A binder for this site on a beta-lactamase from Sulfurovum sp. had to cover a largely helical surface where aromatic and aliphatic side chains lie among lysines, arginines, histidines and acids. The chemical problem was to shield the greasy groups from water without leaving their polar neighbours short of partners.

Target sequence: MNLETNNQSIIQNFVDIQEVYTIRHQTNENFSTVKFWLMQIKYSGYSKKMMHKVIHYILQLKEKSRYTEAAQLLLVSAATHDALALHVLARELIFGILFEKNEAAAFGILTNLSEKEYPEVLCDLAYFYQHGIVIQKDKKQARRYYEKAASLGVTRAKKYIN

Starting minibinder, 81 residues: MTEEEVFLKLLKIYNDEENKNLSEDELIDLFKEAAKDSIDGNEEATEALARERYRQFKILLRPEKDYTEEELREKYLDEPF

This is the structural model for those sequences.
């Protein structure tokens, strides 16, 4: 009963997320891998291990310049609200390779993740404040995010603390 | 059988622990048998479906290397922004 409710929520999230982000290299091609992953989630759910495998495959698709398939798999994955998938999506919205560049949406995703005990994004948020991306530059807030990341075990943050 | 019903049947076979040491050909044979009547008894189409589903499951569920979340971050997220 709760599983049916969770699966329906994920499907609705997928519908919503497809309307927000513009895939840069649109095509009429139907990807069997995208259909497969959607069917897997819809009818059987998923595990963290499955998510890691799909994200690894998305990286391989990027390396092979199969951008539309990578983008579609990433949107399906992000619709589950998986933190790693959302972090990858935020980075892609900054890069502008899989999707049209959208730093405002990326900032929103990163902010939400930071509130849900995902410290890996705190350095990303610190960078936005440090350079005034989307928001007004605030070096004090940037330093607070770097310090918080370091205190929570994100070791790369330590080099930004003077 | 619908496409979804065939998918779920094959997924159950793929994830069955008793099948986890089967060779590729042995697993594809199980897929062919399970999907036998899904395409009006067309043996060539059934085999094509079985092989395509196996490739999909292999790519997405059993990649050559299992990456941890930390390893994926190192490859994709932790270096320069």
């Amino acid at each position: 009963m709760n599983l049916e409710t969770n699966n329906q929520s994920i499907i609705q999230n997928f519908v919503d997320i497809q309307e927000v982000y513009t895939i840069r290299h649109q095509t009429n091609e139907n990807f069997s891998t995208v259909k497969f992953w959607l069917m897997q989630i819809k009818y059987s759910g998923y595990s963290k291990k499955m998510m890691h495998k799909v994200i690894h495959y998305i990286l391989q698709l990027k390396e092979k310049s199969r951008y539309t398939e990578a983008a579609q798999l990433l949107l399906v994955s992000a619709a589950t609200h998986d933190a790693l998938a959302l972090h990858v999506l935020a980075r892609e919205l900054i890069f502008g390779i899989l999707f049209e560049k959208n730093e405002a949406a990326a900032f929103g995703i990163l902010t939400n993740l930071s509130e849900k005990e995902y410290p890996e994004v705190l350095c990303d948020l610190a960078y936005f404040y440090q350079h005034g991306i989307v928001i007004q530059k605030d070096k004090k807030q940037a330093r607070r995010y770097y310090e918080k990341a370091a205190s929570l075990g994100v070791t790369r943050a330590k080099k930004y603390i003077n | 059988m619908t496409e979804e019903e065939v998918f779920l049947k094959l997924l159950k076979i793929y994830n069955d622990e008793e099948n986890k040491n089967l060779s590729e050909d042995e697993l594809i044979d199980l897929f062919k048998e399970a999907a036998k009547d899904s395409i009006d008894g067309n043996e060539e189409a059934t085999e094509a479906l079985a092989r395509e589903r196996y490739r999909q499951f292999k790519i997405l569920l059993r990649p050559e290397k299992d990456y941890t979340e930390e390893e994926l971050r190192e490859k994709y997220l932790d270096e320069p922004f």

Every structure and outcome here came from prediction, and no affinity was measured.

## Mutant 1: position 66

The first replacement was D to R at position 66, a binder loop residue that formed a salt bridge with the target's K53. The modelled interaction got weaker, and the starting design was retained. The mutant could not be placed reliably on the target, but a positive charge facing lysine would plausibly turn attraction into repulsion.

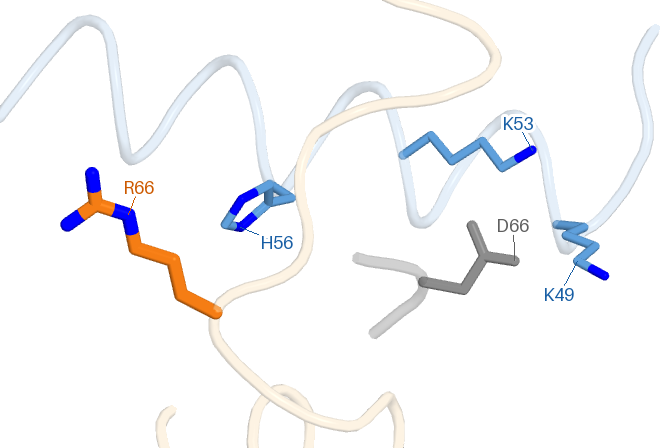
D to R at position 66, laid onto the earlier pose, with the old side chain gray, the new one orange and target K49, K53 and H56 blue. These views use one predicted model apiece and draw its polar contacts as dashes; the discussion ignores those that don't recur across predictions.

## Mutant 2: positions 14, 63 and 77

This mutant combined Y to F at position 14, P to L at position 63 and L to V at position 77. Y14 in helix 1 had no lasting target contact, loop residue P63 rested on target K53, and L77 in helix 4 met target H87, V88 and R91.

The modelled interaction was essentially unchanged, so none was kept. F14 also found no steady partner, L63 added a backbone hydrogen bond to target K53, and the shorter V77 lost target V88 and the backbone hydrogen bond to R91. Gains and losses may have cancelled.

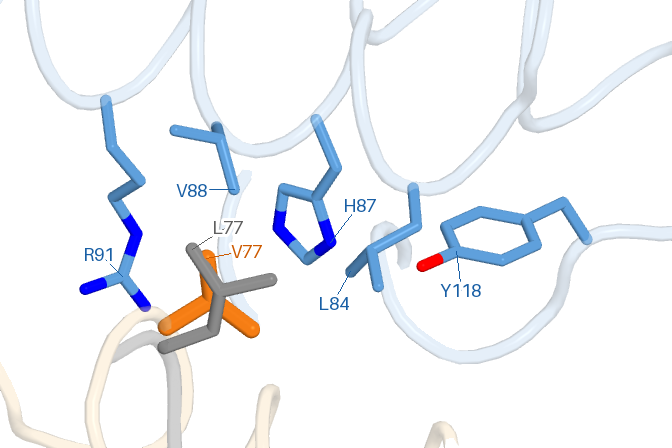
L to V at position 77, beside target H87, V88 and R91.

## Mutant 3: positions 11, 53 and 60

L to Q at position 11 in helix 1 came with R to F at position 53 and L to F at position 60 in helix 3. L11 had only grazed target Q40 and S44, as R53 had target M39, while L60 lay against target F36 and Y57.

Together they strengthened the modelled interaction, and this became the best design so far. Q11 hydrogen-bonded to target Q40 and S44, F53 leaned on target F36, and F60 fitted against target T33, F36 and V54. An amide among polar groups and rings beside an aromatic patch were both reasonable matches, though their contributions could not be separated.

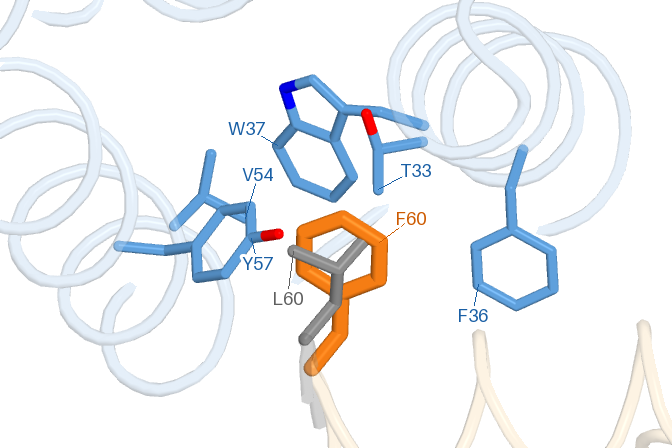
L to F at position 60, among target T33, F36, W37, V54 and Y57.

## Mutant 4: positions 4, 11 and 66

Next came E to F at position 4, Q to Y at position 11 and D to Y at position 66. E4 in helix 1 had hydrogen-bonded to target Y43 and Q11 to target Q40 and S44, while D66 now paired with target K49.

The result was a weaker modelled interaction, and the mutant was dropped. The new rings touched target Y43, S44 and K49 respectively, without the old hydrogen bonds or salt bridge. Packing probably failed to repay the loss of those polar pairings.

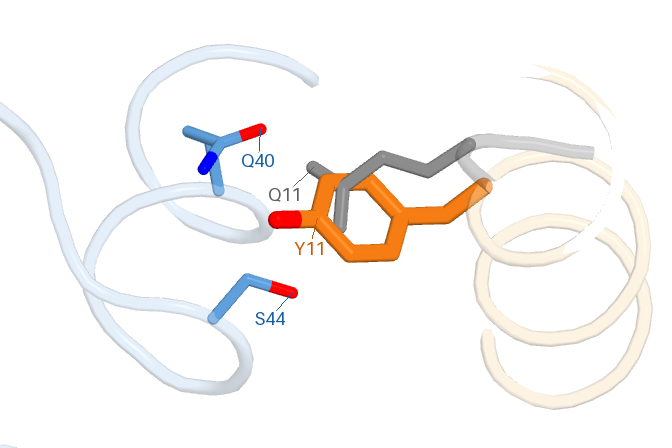
Q to Y at position 11, facing target Q40 and S44.

## Mutant 5: position 8

L to F at position 8 enlarged a helix 1 side chain that sat against target Y43. The modelled interaction weakened, and leucine stayed. F8 still touched that tyrosine, while the binder's distant D78 lost its salt bridge and backbone hydrogen bond to target R156. The ring may have shifted the binder, as the local contacts offered no explanation.

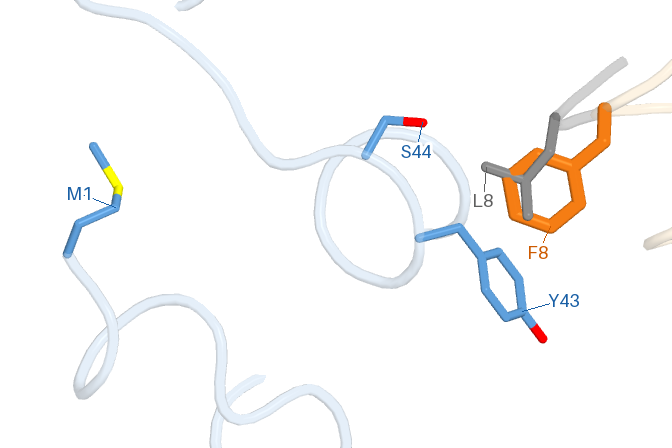
L to F at position 8, near target Y43 and S44.

## Mutant 6: positions 11, 56 and 72

The replacements were Q to H at position 11, Q to E at position 56 and L to I at position 72. Q11 had bonded to target Q40 and S44. Q56 in helix 3 had hydrogen-bonded to target S32 and touched T33 and F36, and L72 in helix 4 had contacted target H52, I55, H56 and L84.

Little changed in the strength of the modelled interaction, and the set was not adopted. H11 bonded only to target Q40, E56 added packing against target S32, and I72 let go of target H56. Small opposing effects may have balanced.

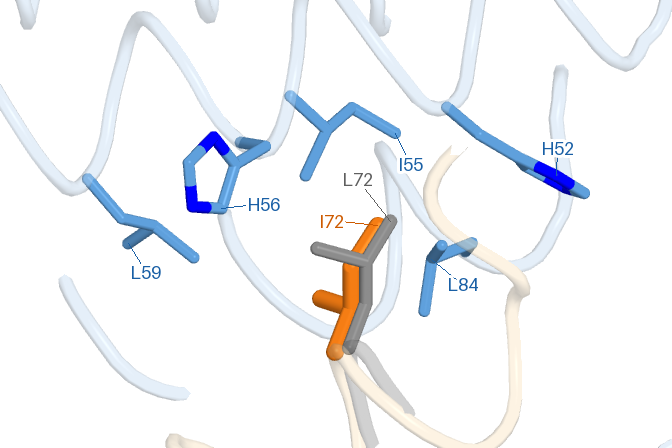
L to I at position 72, with target H52, I55, H56 and L84.

## Mutant 7: positions 4, 76 and 80

E to L at position 4 was joined by Y to H at position 76 in helix 4 and P to E at position 80 in the terminal loop. The old residues had touched target Y43, L59 and Y127 respectively.

The modelled interaction held about level, leaving the best design so far in place. L4 touched target Y43 without a hydrogen bond, and E80 merely brushed target F95. H76 bonded to the backbone of target I55 and contacted I55, L59 and V88. That gain was perhaps offset by the terminal loop losing bonds to target R91 and R156.

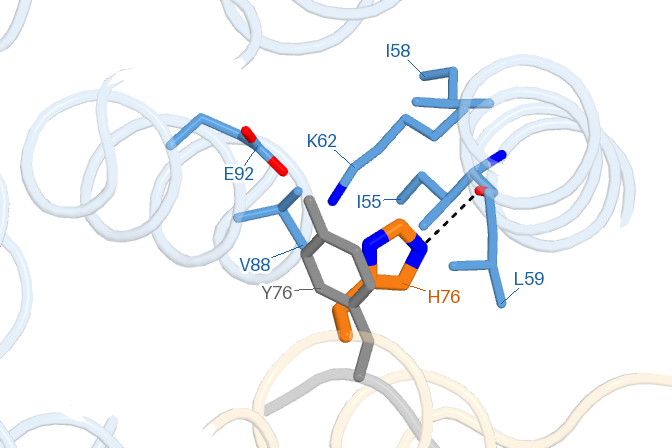
Y to H at position 76, near target I55, L59 and V88.

## Mutant 8: position 60

F to K at position 60 exchanged the ring lying against target T33, F36 and V54 for a flexible, charged chain. The modelled interaction became far weaker, and phenylalanine remained. No dependable bound structure emerged. Lysine probably both forfeited the ring's packing and brought a charge into a mostly nonpolar patch, where shedding water is costly.

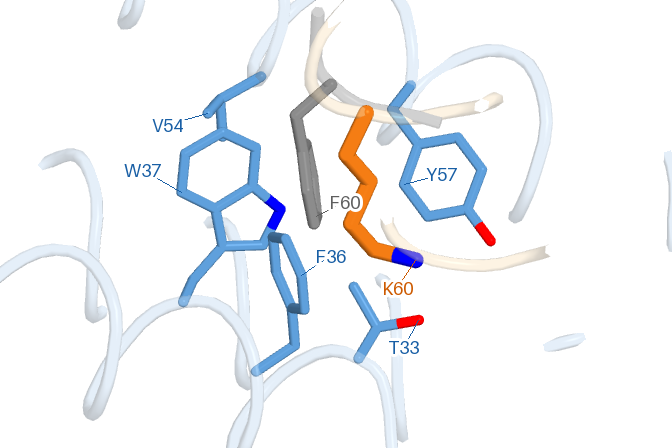
F to K at position 60, among target T33, F36, W37 and V54.

## Mutant 9: position 4

E to Q at position 4 neutralized a side chain that touched and hydrogen-bonded to target Y43. This gave a stronger modelled interaction, and Q4 was carried forward. It kept the packing but not the hydrogen bond, while the binder's neighbouring E3 gained both with target Y43. Removing one of several adjacent negative charges may have let helix 1 settle differently.

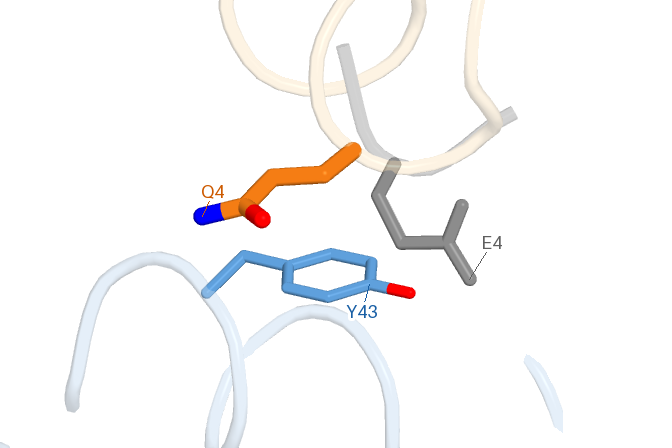
E to Q at position 4, beside target Y43.

## Mutant 10: positions 56 and 73

Q to T at position 56 was paired with R to Y at position 73. Q56 had lain against target S32, T33 and F36, and R73 in helix 4 had formed a salt bridge with target E120.

The modelled interaction came out weaker, and neither was retained. T56 no longer reached target S32. Y73 touched target L84, H87 and E120 and hydrogen-bonded to H87 and Y118. These new contacts may have been worth less than the lost charge pair, although T56 could share the blame.

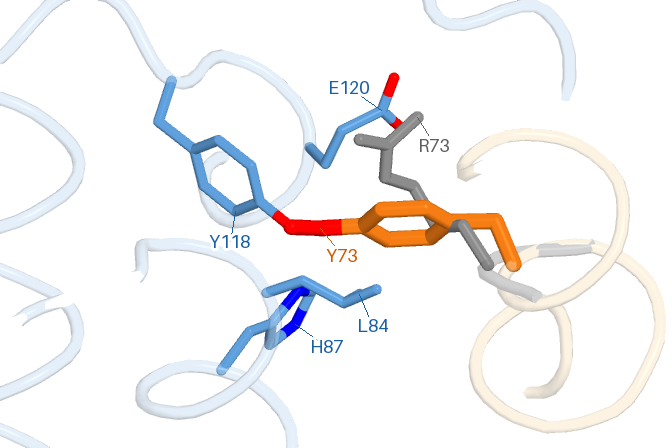
R to Y at position 73, with target L84, H87, Y118 and E120.

## Mutant 11: positions 4, 7 and 11

Helix 1 received Q to W at position 4, F to Q at position 7 and Q to R at position 11. Q4 had touched target Y43, F7 had spanned target M39, Q40 and Y43, and Q11 had bonded to target Q40 and S44.

A much weaker modelled interaction ruled this mutant out. W4 covered target M39 and Y43, which the binder's E3 lost, Q7 touched only target F36, and R11 bonded only to target Q40. Losing the central ring while crowding its neighbours was a likely cause, but no replacement was tested alone.

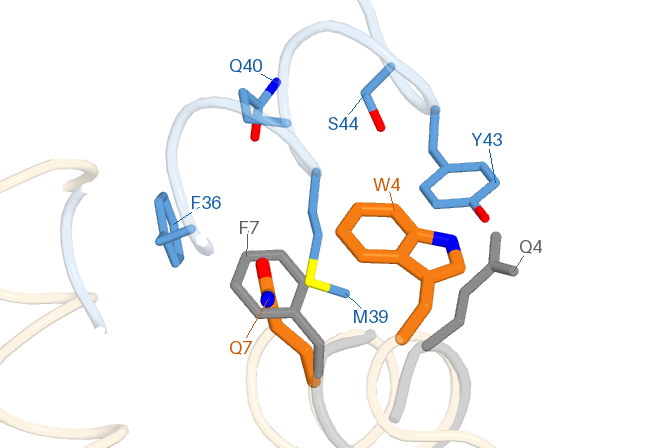
F to Q at position 7 and Q to W at position 4, with the old binder laid onto the new pose beside target F36, M39, Q40 and Y43.

## Mutant 12: positions 53, 73 and 78

This mutant carried F to I at position 53, R to F at position 73 and D to E at position 78. F53 had rested on target F36, while R73 and loop residue D78 had formed salt bridges with target E120 and R156 respectively.

The modelled interaction weakened sharply, and all were discarded. I53 still met target F36, F73 lay against target L84, H87, Y118 and E120, and E78 scarcely reached target R91 and R156. The loss of both salt bridges probably mattered, and keeping the charge at position 78 had not preserved its pairing.

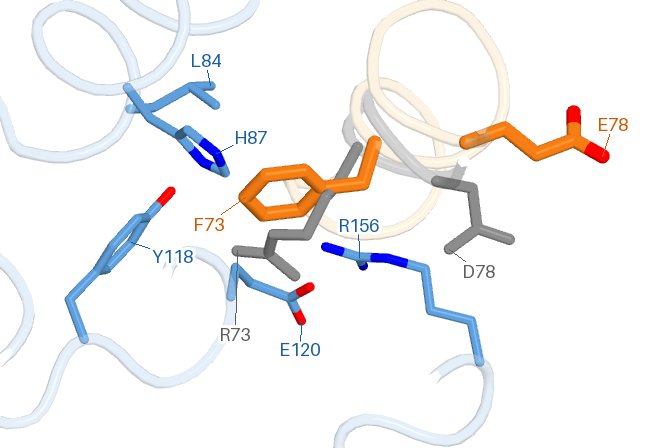
R to F at position 73 and D to E at position 78, with target H87, Y118, E120 and R156.

## Mutant 13: positions 53 and 79

F to R at position 53 restored the starting residue, alongside E to A at position 79 in the terminal loop. F53 had contacted target F36, and the backbone of E79 had hydrogen-bonded to target R91.

The pair made the modelled interaction weaker and was set aside. A79 preserved the backbone bond, whereas R53 only skimmed target M39. Lost aromatic packing was the likelier cause, though removing the acid could have contributed.

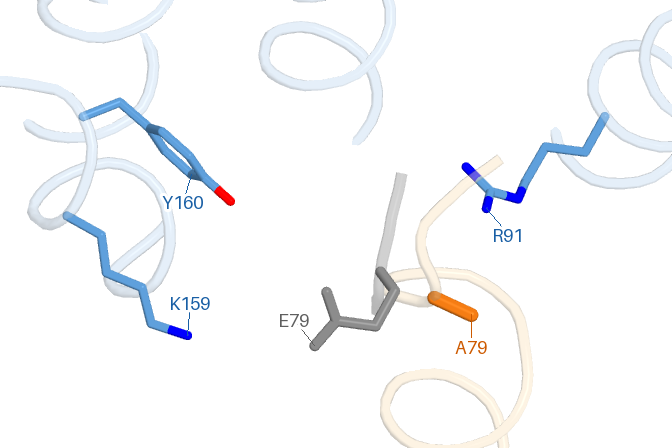
E to A at position 79, near target R91, K159 and Y160.

## Mutant 14: positions 56 and 72

Q to E at position 56 and L to I at position 72 returned, this time in a binder with Q4 and Q11. Q56 had touched target S32, T33 and F36, and L72 had touched target H52, I55, H56 and L84.

The modelled interaction grew stronger, and both entered the best design so far. E56 hydrogen-bonded to target S32 and T33, while I72 again gave up target H56. A carboxylate accepting bonds from neighbouring hydroxyls could explain the gain, though neither replacement was isolated. In mutant 6, H11 or the different background may have masked the benefit.

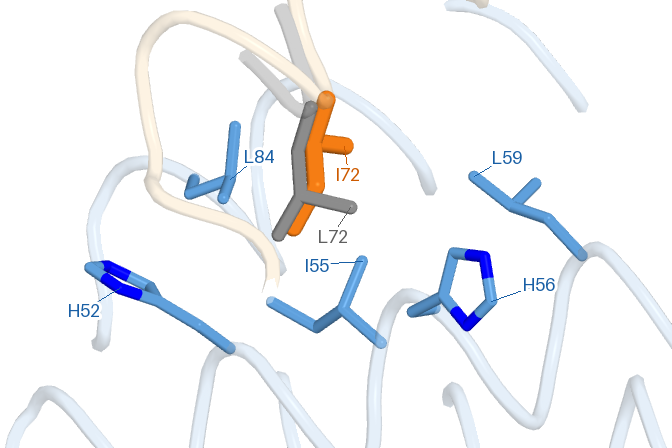
L to I at position 72, beside target H52, I55, H56 and L84.

## Mutant 15: position 63

P to L at position 63, the loop residue resting on target K53, was now tried alone. The modelled interaction got far weaker, so proline was kept. L63 touched target K53 and Y57, but the binder's E52 and E56 lost hydrogen bonds to target S32 and T33 respectively. Proline's rigidity may have helped position helix 3. Any such role depended on context, since mutant 2 carried the same replacement without a net loss.

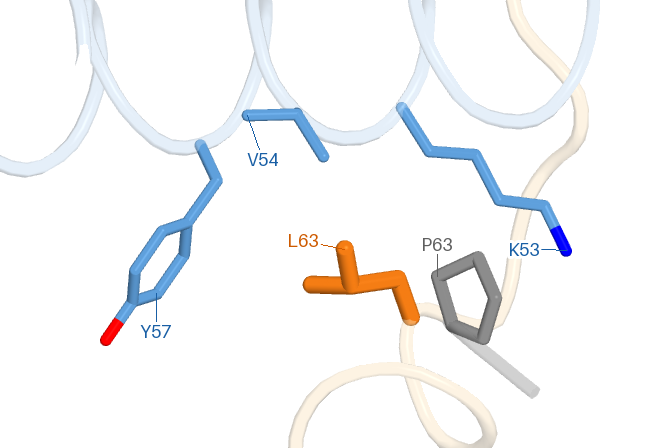
P to L at position 63, near target K53, V54 and Y57.

## The overall best design

Mutant 14 was the overall best, with a confidently predicted interface and a far stronger modelled interaction than the start. It carried Q4, Q11, F53, E56, F60 and I72.

Final sequence: MTEQEVFLKLQKIYNDEENKNLSEDELIDLFKEAAKDSIDGNEEATEALAREFYREFKIFLRPEKDYTEEEIREKYLDEPF

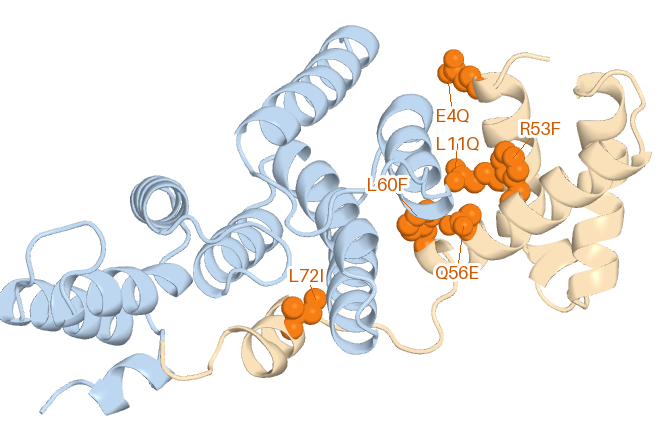
The final complex, with the target pale blue, the binder pale orange and side chains that differ from the start as orange spheres.

The predictions favored aromatic side chains at binder positions 7, 53 and 60 around target F36, with the clearest evidence at 60. At the polar edges they favored glutamine at binder position 4 beside target Y43, glutamine at 11 for target Q40 and S44, and glutamate at 56 for target S32 and T33, together with isoleucine at 72. The preferred charge pairs joined binder D66, R73 and D78 to target K49, E120 and R156, while binder L77 and F81 covered the surface around target R91.

The predictions argued against positive charge at binder positions 60 and 66, phenylalanine at 8, and leucine for proline at 63 in the final background. Mutants that traded salt bridges for aromatic contacts also fared worse in the models, even when the new ring touched more of the target.